Researcher: The target is a lipoyl-binding domain-containing protein from Paucilactobacillus: MNQLKKILQQFLAIFNHHSSETYQQNGLQITEKNGLFEVGLTNQILEEVGEISFIKSPDLNDQINQGDQLLDVEGGKVVETFPAPTNGKIVALNSAIIDHPNNLSEQSQQWLVTIKSN

The starting binder is a nanobody: QVQLQESGGGLVQAGESLRLSCAASGGDSFILLMGWFRQAPGKEREFVASIIVFNGRIYAMDFVKGRFTISRDNSKNTLYLQMNSLKPEDTAVYYCAAADVFYDYPNEEDYRYWGQGTQVTVSS

Co-folded model of the target and the binder:
């Protein structure tokens, strides 16, 4: 019986090591896997900013450092700036949202930028 | 250098199914996005569907939703397109494509690597 629990714990540890990790930092929602950081806004930020009129993103292939300005978001209530969670290169931008930020809502909680670390 | 090779094309009757495969090899290159495009005779090449490699997120055009399913086998580095309920309008050369960065997933200019294509012909 104790061996079965140990074996199950080992399977869960191996499984968790290979899975993605989603967390929140500095108003960003981040999904990290294999050195890729998929970045969006938290629901709390979407509520605070209100209806979004403008998003300033970096360009593809830009190299950024942790703490650099990653995203500027202008809403009906506020303007907010969000720092890069890691050093890396910008490898993807969600053009459907960035070019049409009024499509972003609390219900759609979508990624905006993908960073490849290192 | 990434190399892509499509297979599984052929001649089928309307209403039948076909599964396309795309084997990726040559792999020093980072690949973020893989997808399928098609080109019918006399038409421009058009986006069908794509998948983000690291998380499996799928983008697909409305004209194929419910009929075509894109998938990927990470262990074999192989992309698939399952095509059901085929129509004569689906007759085209189907291309596998891959990108190491992207801004606009339906835009073929974002895809750096291309296969040579496989013919799908759907007769009525």
């Amino acid at each position: 019986m104790n061996q079965l629990k140990k074996i199950l714990q080992q399977f869960l540890a191996i499984f968790n090591h290979h899975s993605s990790e989603t967390y929140q930092q500095n108003g960003l929602q981040i999904t990290e896997k294999n050195g890729l950081f998929e970045v969006g806004l938290t629901n709390q930020i979407l509520e605070e900013v209100g209806e979004i009129s403008f998003i300033k993103s970096p360009d593809l292939n830009d190299q950024i450092n942790q703490g650099d300005q990653l995203l500027d978001v202008e809403g009906g209530k506020v303007v907010e700036t969000f720092p890069a969670p890691t050093n890396g290169k910008i490898v993807a931008l969600n053009s459907a949202i960035i070019d049409h930020p009024n499509n972003l809502s609390e219900q759609s909680q979508q990624w905006l930028v993908t960073i490849k670390s290192n | 250098q990434v190399q892509l090779q499509e297979s599984g094309g052929g001649l089928v009757q309307a209403g039948e199914s076909l599964r396309l495969s795309c084997a990726a090899s040559g792999g020093d290159s980072f690949i973020l996005l893989m997808g399928w495009f098609r080109q019918a005779p006399g038409k421009e090449r058009e986006f069908v569907a794509s998948i983000i490699v690291f998380n499996g997120r799928i983008y697909a055009m409305d004209f194929v939703k419910g009929r075509f399913t894109i998938s990927r086998d990470n262990s074999k580095n192989t992309l698939y397109l399952q095509m059901n309920s085929l129509k004569p309008e689906d007759t085209a050369v189907y291309y596998c494509a891959a990108a190491d960065v992207f801004y606009d997933y339906p835009n073929e200019e974002d895809y750096r690597y291309w296969g040579q294509g496989t013919q799908v012909t759907v007769s009525s």

Where do they meet?

Modeller: Mainly along the target's strands. Numbering each chain sequentially, with no antibody scheme, the binder's CDR3 pairs its backbone with target V91 and L93, CDR2 faces target E38 and W111, and CDR1 rests on target L36, V91 and K116. All structures and binding outcomes here are predicted, not measured.

Researcher: Binder R57 forms a salt bridge with target E38 and touches W111. Binder F102 makes that backbone pairing and lies against target A92 and W111. Does R57D+F102L gain or lose affinity?

Modeller: It loses a great deal of predicted affinity, and no reliable pose emerges. Aspartate probably repels target E38, though the two replacements cannot be judged separately.

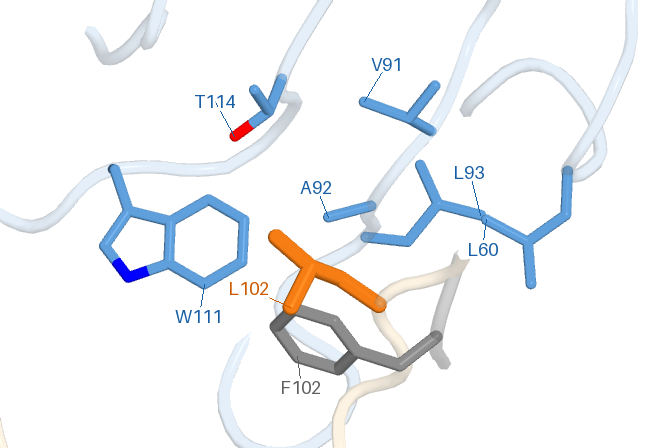
F102L overlaid on the earlier pose near target V91, A92, L93 and W111, with the old side chain gray, the new orange and target residues blue. Here and below, any dashes link polar atoms that lie close in one sampled model; the discussion ignores those that don't recur across predictions.

Researcher: I52, in CDR2, has no stable target contact. Does I52V favour or disfavour binding?

Modeller: It disfavours binding in the prediction. Valine makes no stable contact either. Binder D104 gains a backbone bond to target L93, but binder Y103 loses its hydrogen bonds to target S95 and D99, suggesting that the smaller side chain shifts CDR3 indirectly.

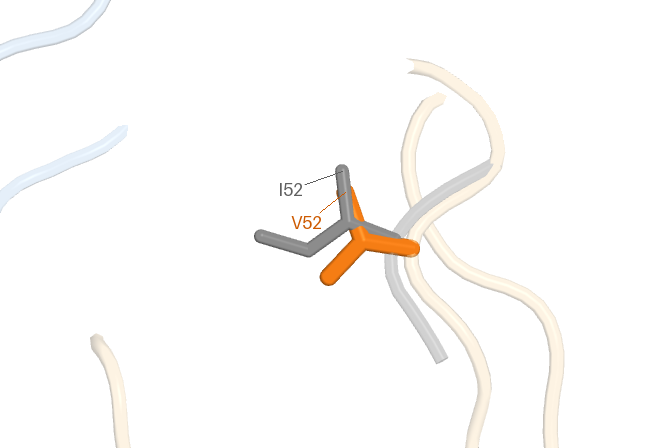
I52V, with no target residue near enough to draw.

Researcher: In CDR3, V101 touches target V91, while E108 has no lasting contact. Does V101T+E108P make the binder less effective?

Modeller: No, it is predicted to bind more effectively, and becomes the working design. T101 keeps target V91 and adds L60, while P108 stays off the interface. Threonine's valine-like shape may preserve the fit, and proline may stiffen the loop; either could be responsible.

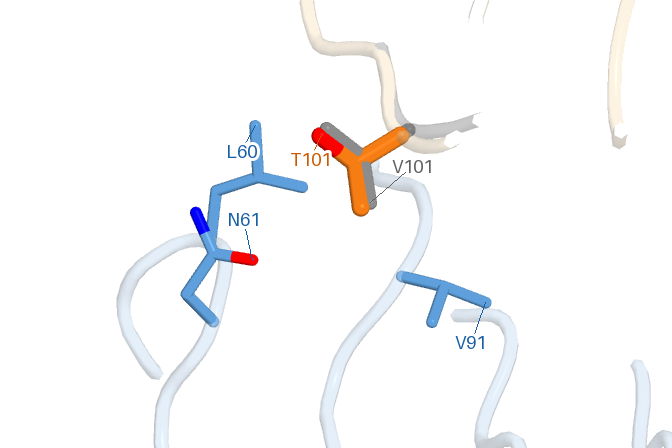
V101T beside target L60, N61 and V91.

Researcher: Binder N55 hydrogen-bonds to target E38, and binder D104 to target S95. What does N55D+D104S do to affinity?

Modeller: It lowers predicted affinity. D55 puts a negative charge against target E38, binder R57 loses its salt bridge, and S104 only grazes target S95. Repulsion is a plausible cause, although the serine may contribute.

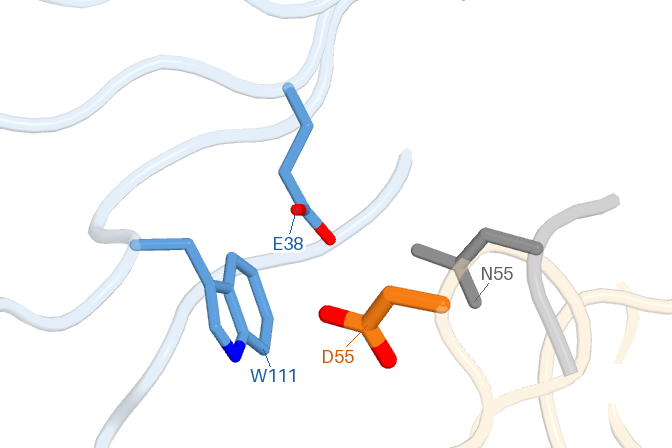
N55D beside target E38 and W111.

Researcher: Binder F30 rests on target L36 and K116, and binder L32 on target V91, which binder D100 just brushes. Binder F54 contacts target L36, E38 and T114, and its backbone bonds to K33. How would F30Y+L32T+F54I+D100N change the interaction?

Modeller: It would be expected to weaken it greatly. No dependable pose results. Shrinking two hydrophobic side chains may cost packing, but any of the four replacements could matter.

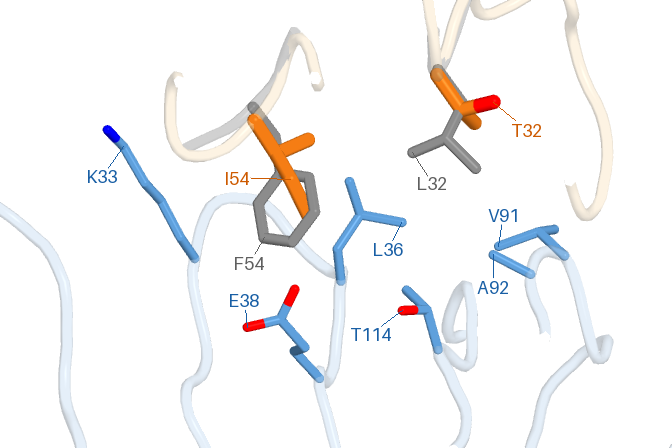
F54I+L32T overlaid on the earlier pose near target K33, L36, E38 and V91.

Researcher: Binder D100 has only that glancing contact with target V91. Is D100V better, worse or the same as the working design?

Modeller: Far worse for predicted binding. Valine finds no stable partner, and binder F54 adds a contact with target K33. The contacts don't explain such a drop; perhaps aspartate helps shape CDR3.

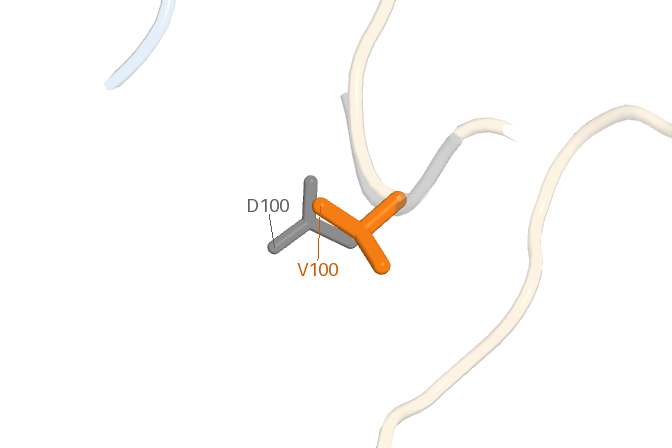
D100V, with no target residue within drawing range.

Researcher: Does R57F, replacing the arginine that meets target E38 and W111, gain or lose affinity?

Modeller: It loses modelled affinity. Phenylalanine merely skims target Q110, and binder Y59 loses its hydrogen bond to target W111. An uncharged ring cannot form the salt bridge, which probably accounts for the loss.

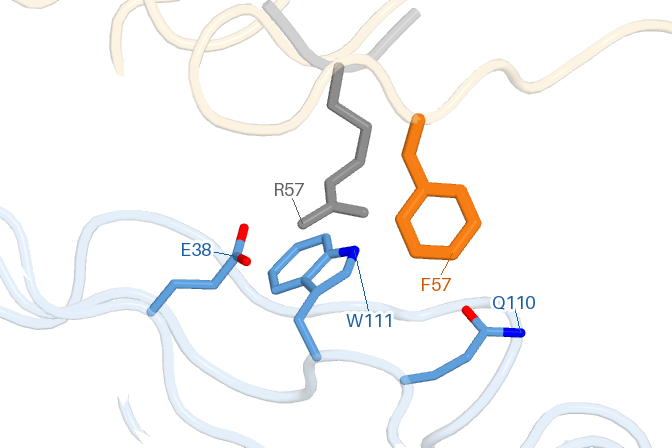
R57F with target E38, Q110 and W111.

Researcher: Binder D100 skims target V91, while binder F102 pairs with the target strand and touches its A92 and W111. Does D100L+F102M favour or disfavour binding?

Modeller: It strongly disfavours predicted binding, leaving no trustworthy pose. Given D100V, losing the aspartate could be enough, so methionine's effect is unclear.

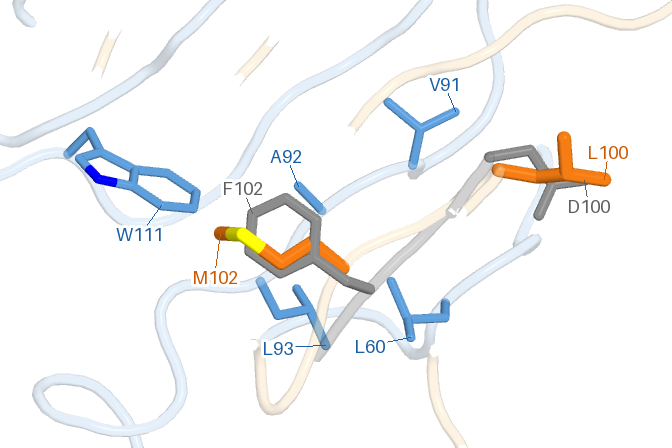
D100L+F102M with target V91, A92, L93 and W111.

Researcher: Binder F30 lies on target L36 and K116, and binder T101 on target L60 and V91. Does F30E+T101E make the binder less effective?

Modeller: Yes, less effective in the prediction. E101 keeps those contacts and hydrogen-bonds to target N61, but E30 hardly reaches target K116. CDR2 also loses its salt bridge and two hydrogen bonds. A possible charge pair with lysine seems not to repay the lost packing, though neither replacement is isolated.

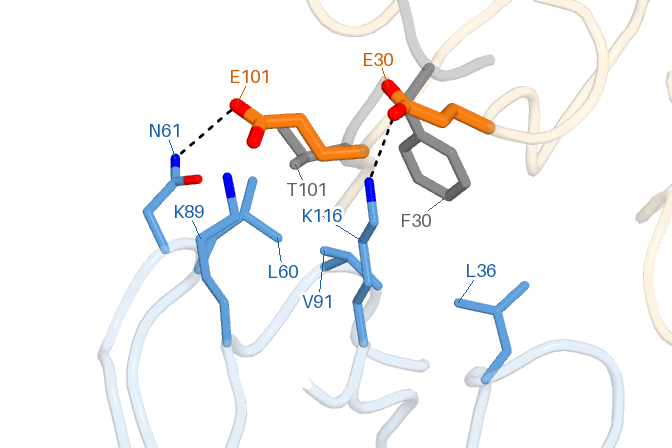
F30E+T101E with target L36, L60, N61, V91 and K116.

Researcher: R57Y offers a ring and a hydroxyl where arginine engages target E38 and W111. What does it do to affinity?

Modeller: It lowers computed affinity. Tyrosine holds no stable contact, and binder Y59 again loses its bond to target W111. As with phenylalanine, the missing positive charge is the likely reason.

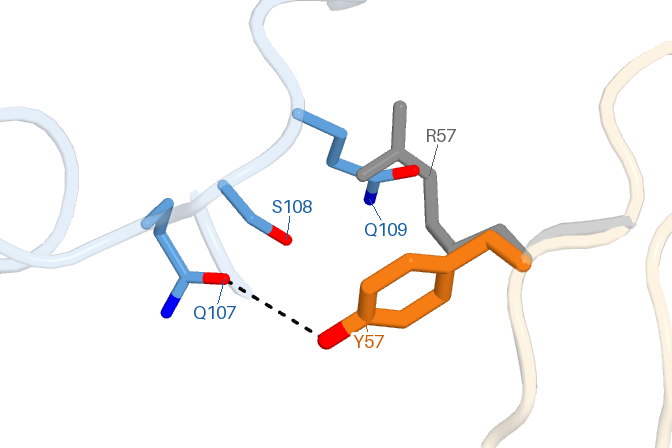
R57Y near target Q107, S108 and Q109, with the old binder overlaid on the new pose.

Researcher: Binder residues D100, T101 and F102 run past target V91, with the latter two also reaching target L60 and W111 respectively. Binder R112 has no regular contact. How would D100E+T101N+F102Q+R112D change the interaction?

Modeller: It would weaken it sharply, according to the prediction, and the pose becomes uncertain. Even glutamate may be a poor substitute for D100, but four simultaneous replacements cannot establish that.

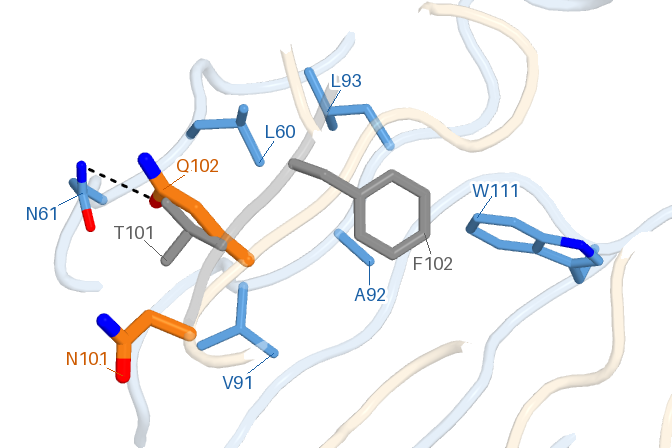
T101N+F102Q with target L60, V91, L93 and W111.

Researcher: D100E+T101N+F102L+D104N alters that same stretch along target V91, plus the aspartate bonded to target S95. Is it better, worse or the same?

Modeller: Much worse for modelled binding, again without a settled pose. It shares D100E+T101N with the previous variant, which casts suspicion on that pair without proving it responsible.

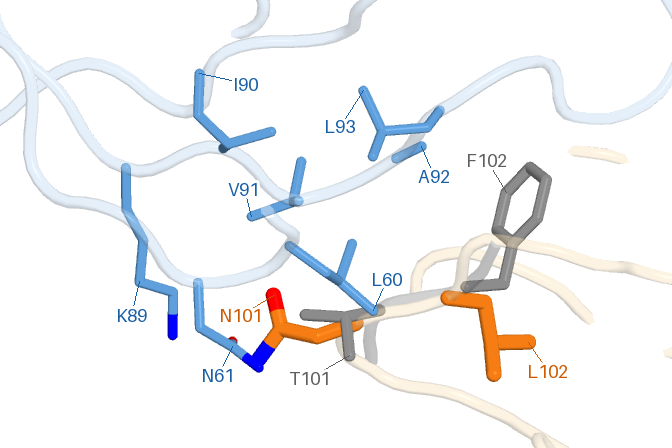
T101N+F102L overlaid on the earlier pose near target L60, V91, A92 and L93.

Researcher: L32, in CDR1, touches only target V91. Does L32F gain or lose affinity?

Modeller: It gains predicted affinity and joins the working design. F32 spans target V91, A92 and T114, and binder F30 now reaches V91 too. The larger ring probably covers this mostly nonpolar patch more fully.

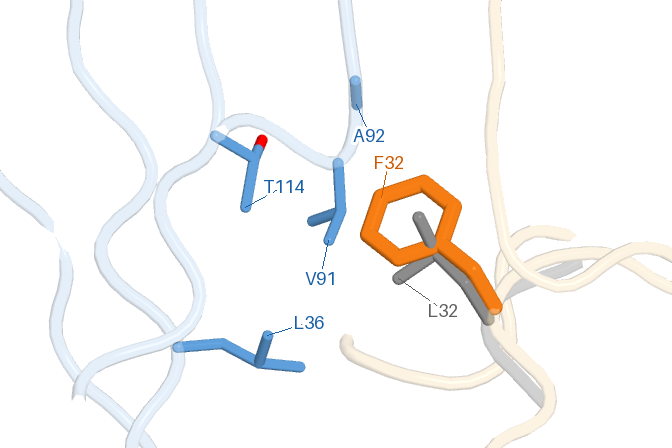
L32F with target L36, V91, A92 and T114.

Researcher: Binder I52 now grazes target W111, which binder F102 touches while pairing with the strand. Does I52A+F102L favour or disfavour binding?

Modeller: It heavily disfavours predicted binding, and no convincing pose remains. Trimming both side chains may leave a gap around target W111.

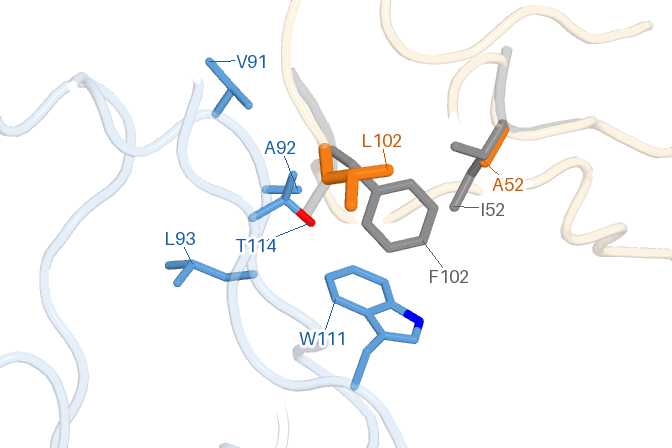
I52A+F102L overlaid on the earlier pose near target A92, L93 and W111.

Researcher: I52V+F54Y+F102Q+R112D changes the same two neighbours of target W111, along with binder F54, which lies on target L36 and E38, and binder R112, which lacks a stable contact. Does it make the binder less effective?

Modeller: No, it is computed to be more effective, and becomes the working design. Y54 touches target K33 and L36 and hydrogen-bonds to E38. Q102 keeps the backbone pairing and packing, so a ring is not essential there. V52 and D112 make no stable contact, binder N55 loses its bond to target E38, and binder F30 leaves target L36. The tyrosine hydroxyl may help, but no replacement can claim the credit, and I52V alone was unfavourable earlier.

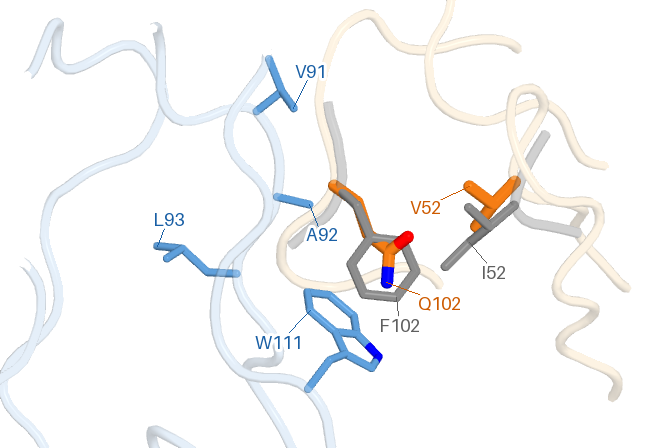
I52V+F102Q with target V91, A92, L93 and W111.

Researcher: Which design is best overall?

Modeller: That one, carrying L32F+I52V+F54Y+T101's replacement V101T+F102Q+E108P+R112D. It is predicted to bind far better than the start, with a confidently modelled interface: QVQLQESGGGLVQAGESLRLSCAASGGDSFIFLMGWFRQAPGKEREFVASIVVYNGRIYAMDFVKGRFTISRDNSKNTLYLQMNSLKPEDTAVYYCAAADTQYDYPNPEDYDYWGQGTQVTVSS

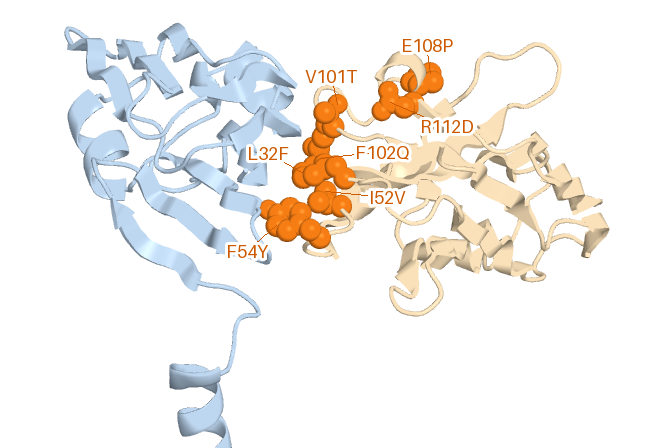
The final complex, with the target pale blue, the binder pale orange and side chains that differ from the start as orange spheres.

Researcher: What does this target want from a binder?

Modeller: The predictions favour an aromatic ring at binder position 32 over target V91, A92 and T114, with binder F30 against target K116. They favour arginine at 57 for target E38 and W111, and accommodate a hydrogen-bonding tyrosine at 54. In CDR3, threonine at 101 fits target L60 and V91, phenylalanine or glutamine at 102 supports backbone pairing with target V91 and L93, and Y103 bonds to target S95 and D99.

They disfavour rings at binder position 57 and replacing binder D100, despite its scant contact. Acidic side chains facing target E38, glutamate at binder position 30 and leucine at 102 also look best avoided, although each appears only alongside other replacements.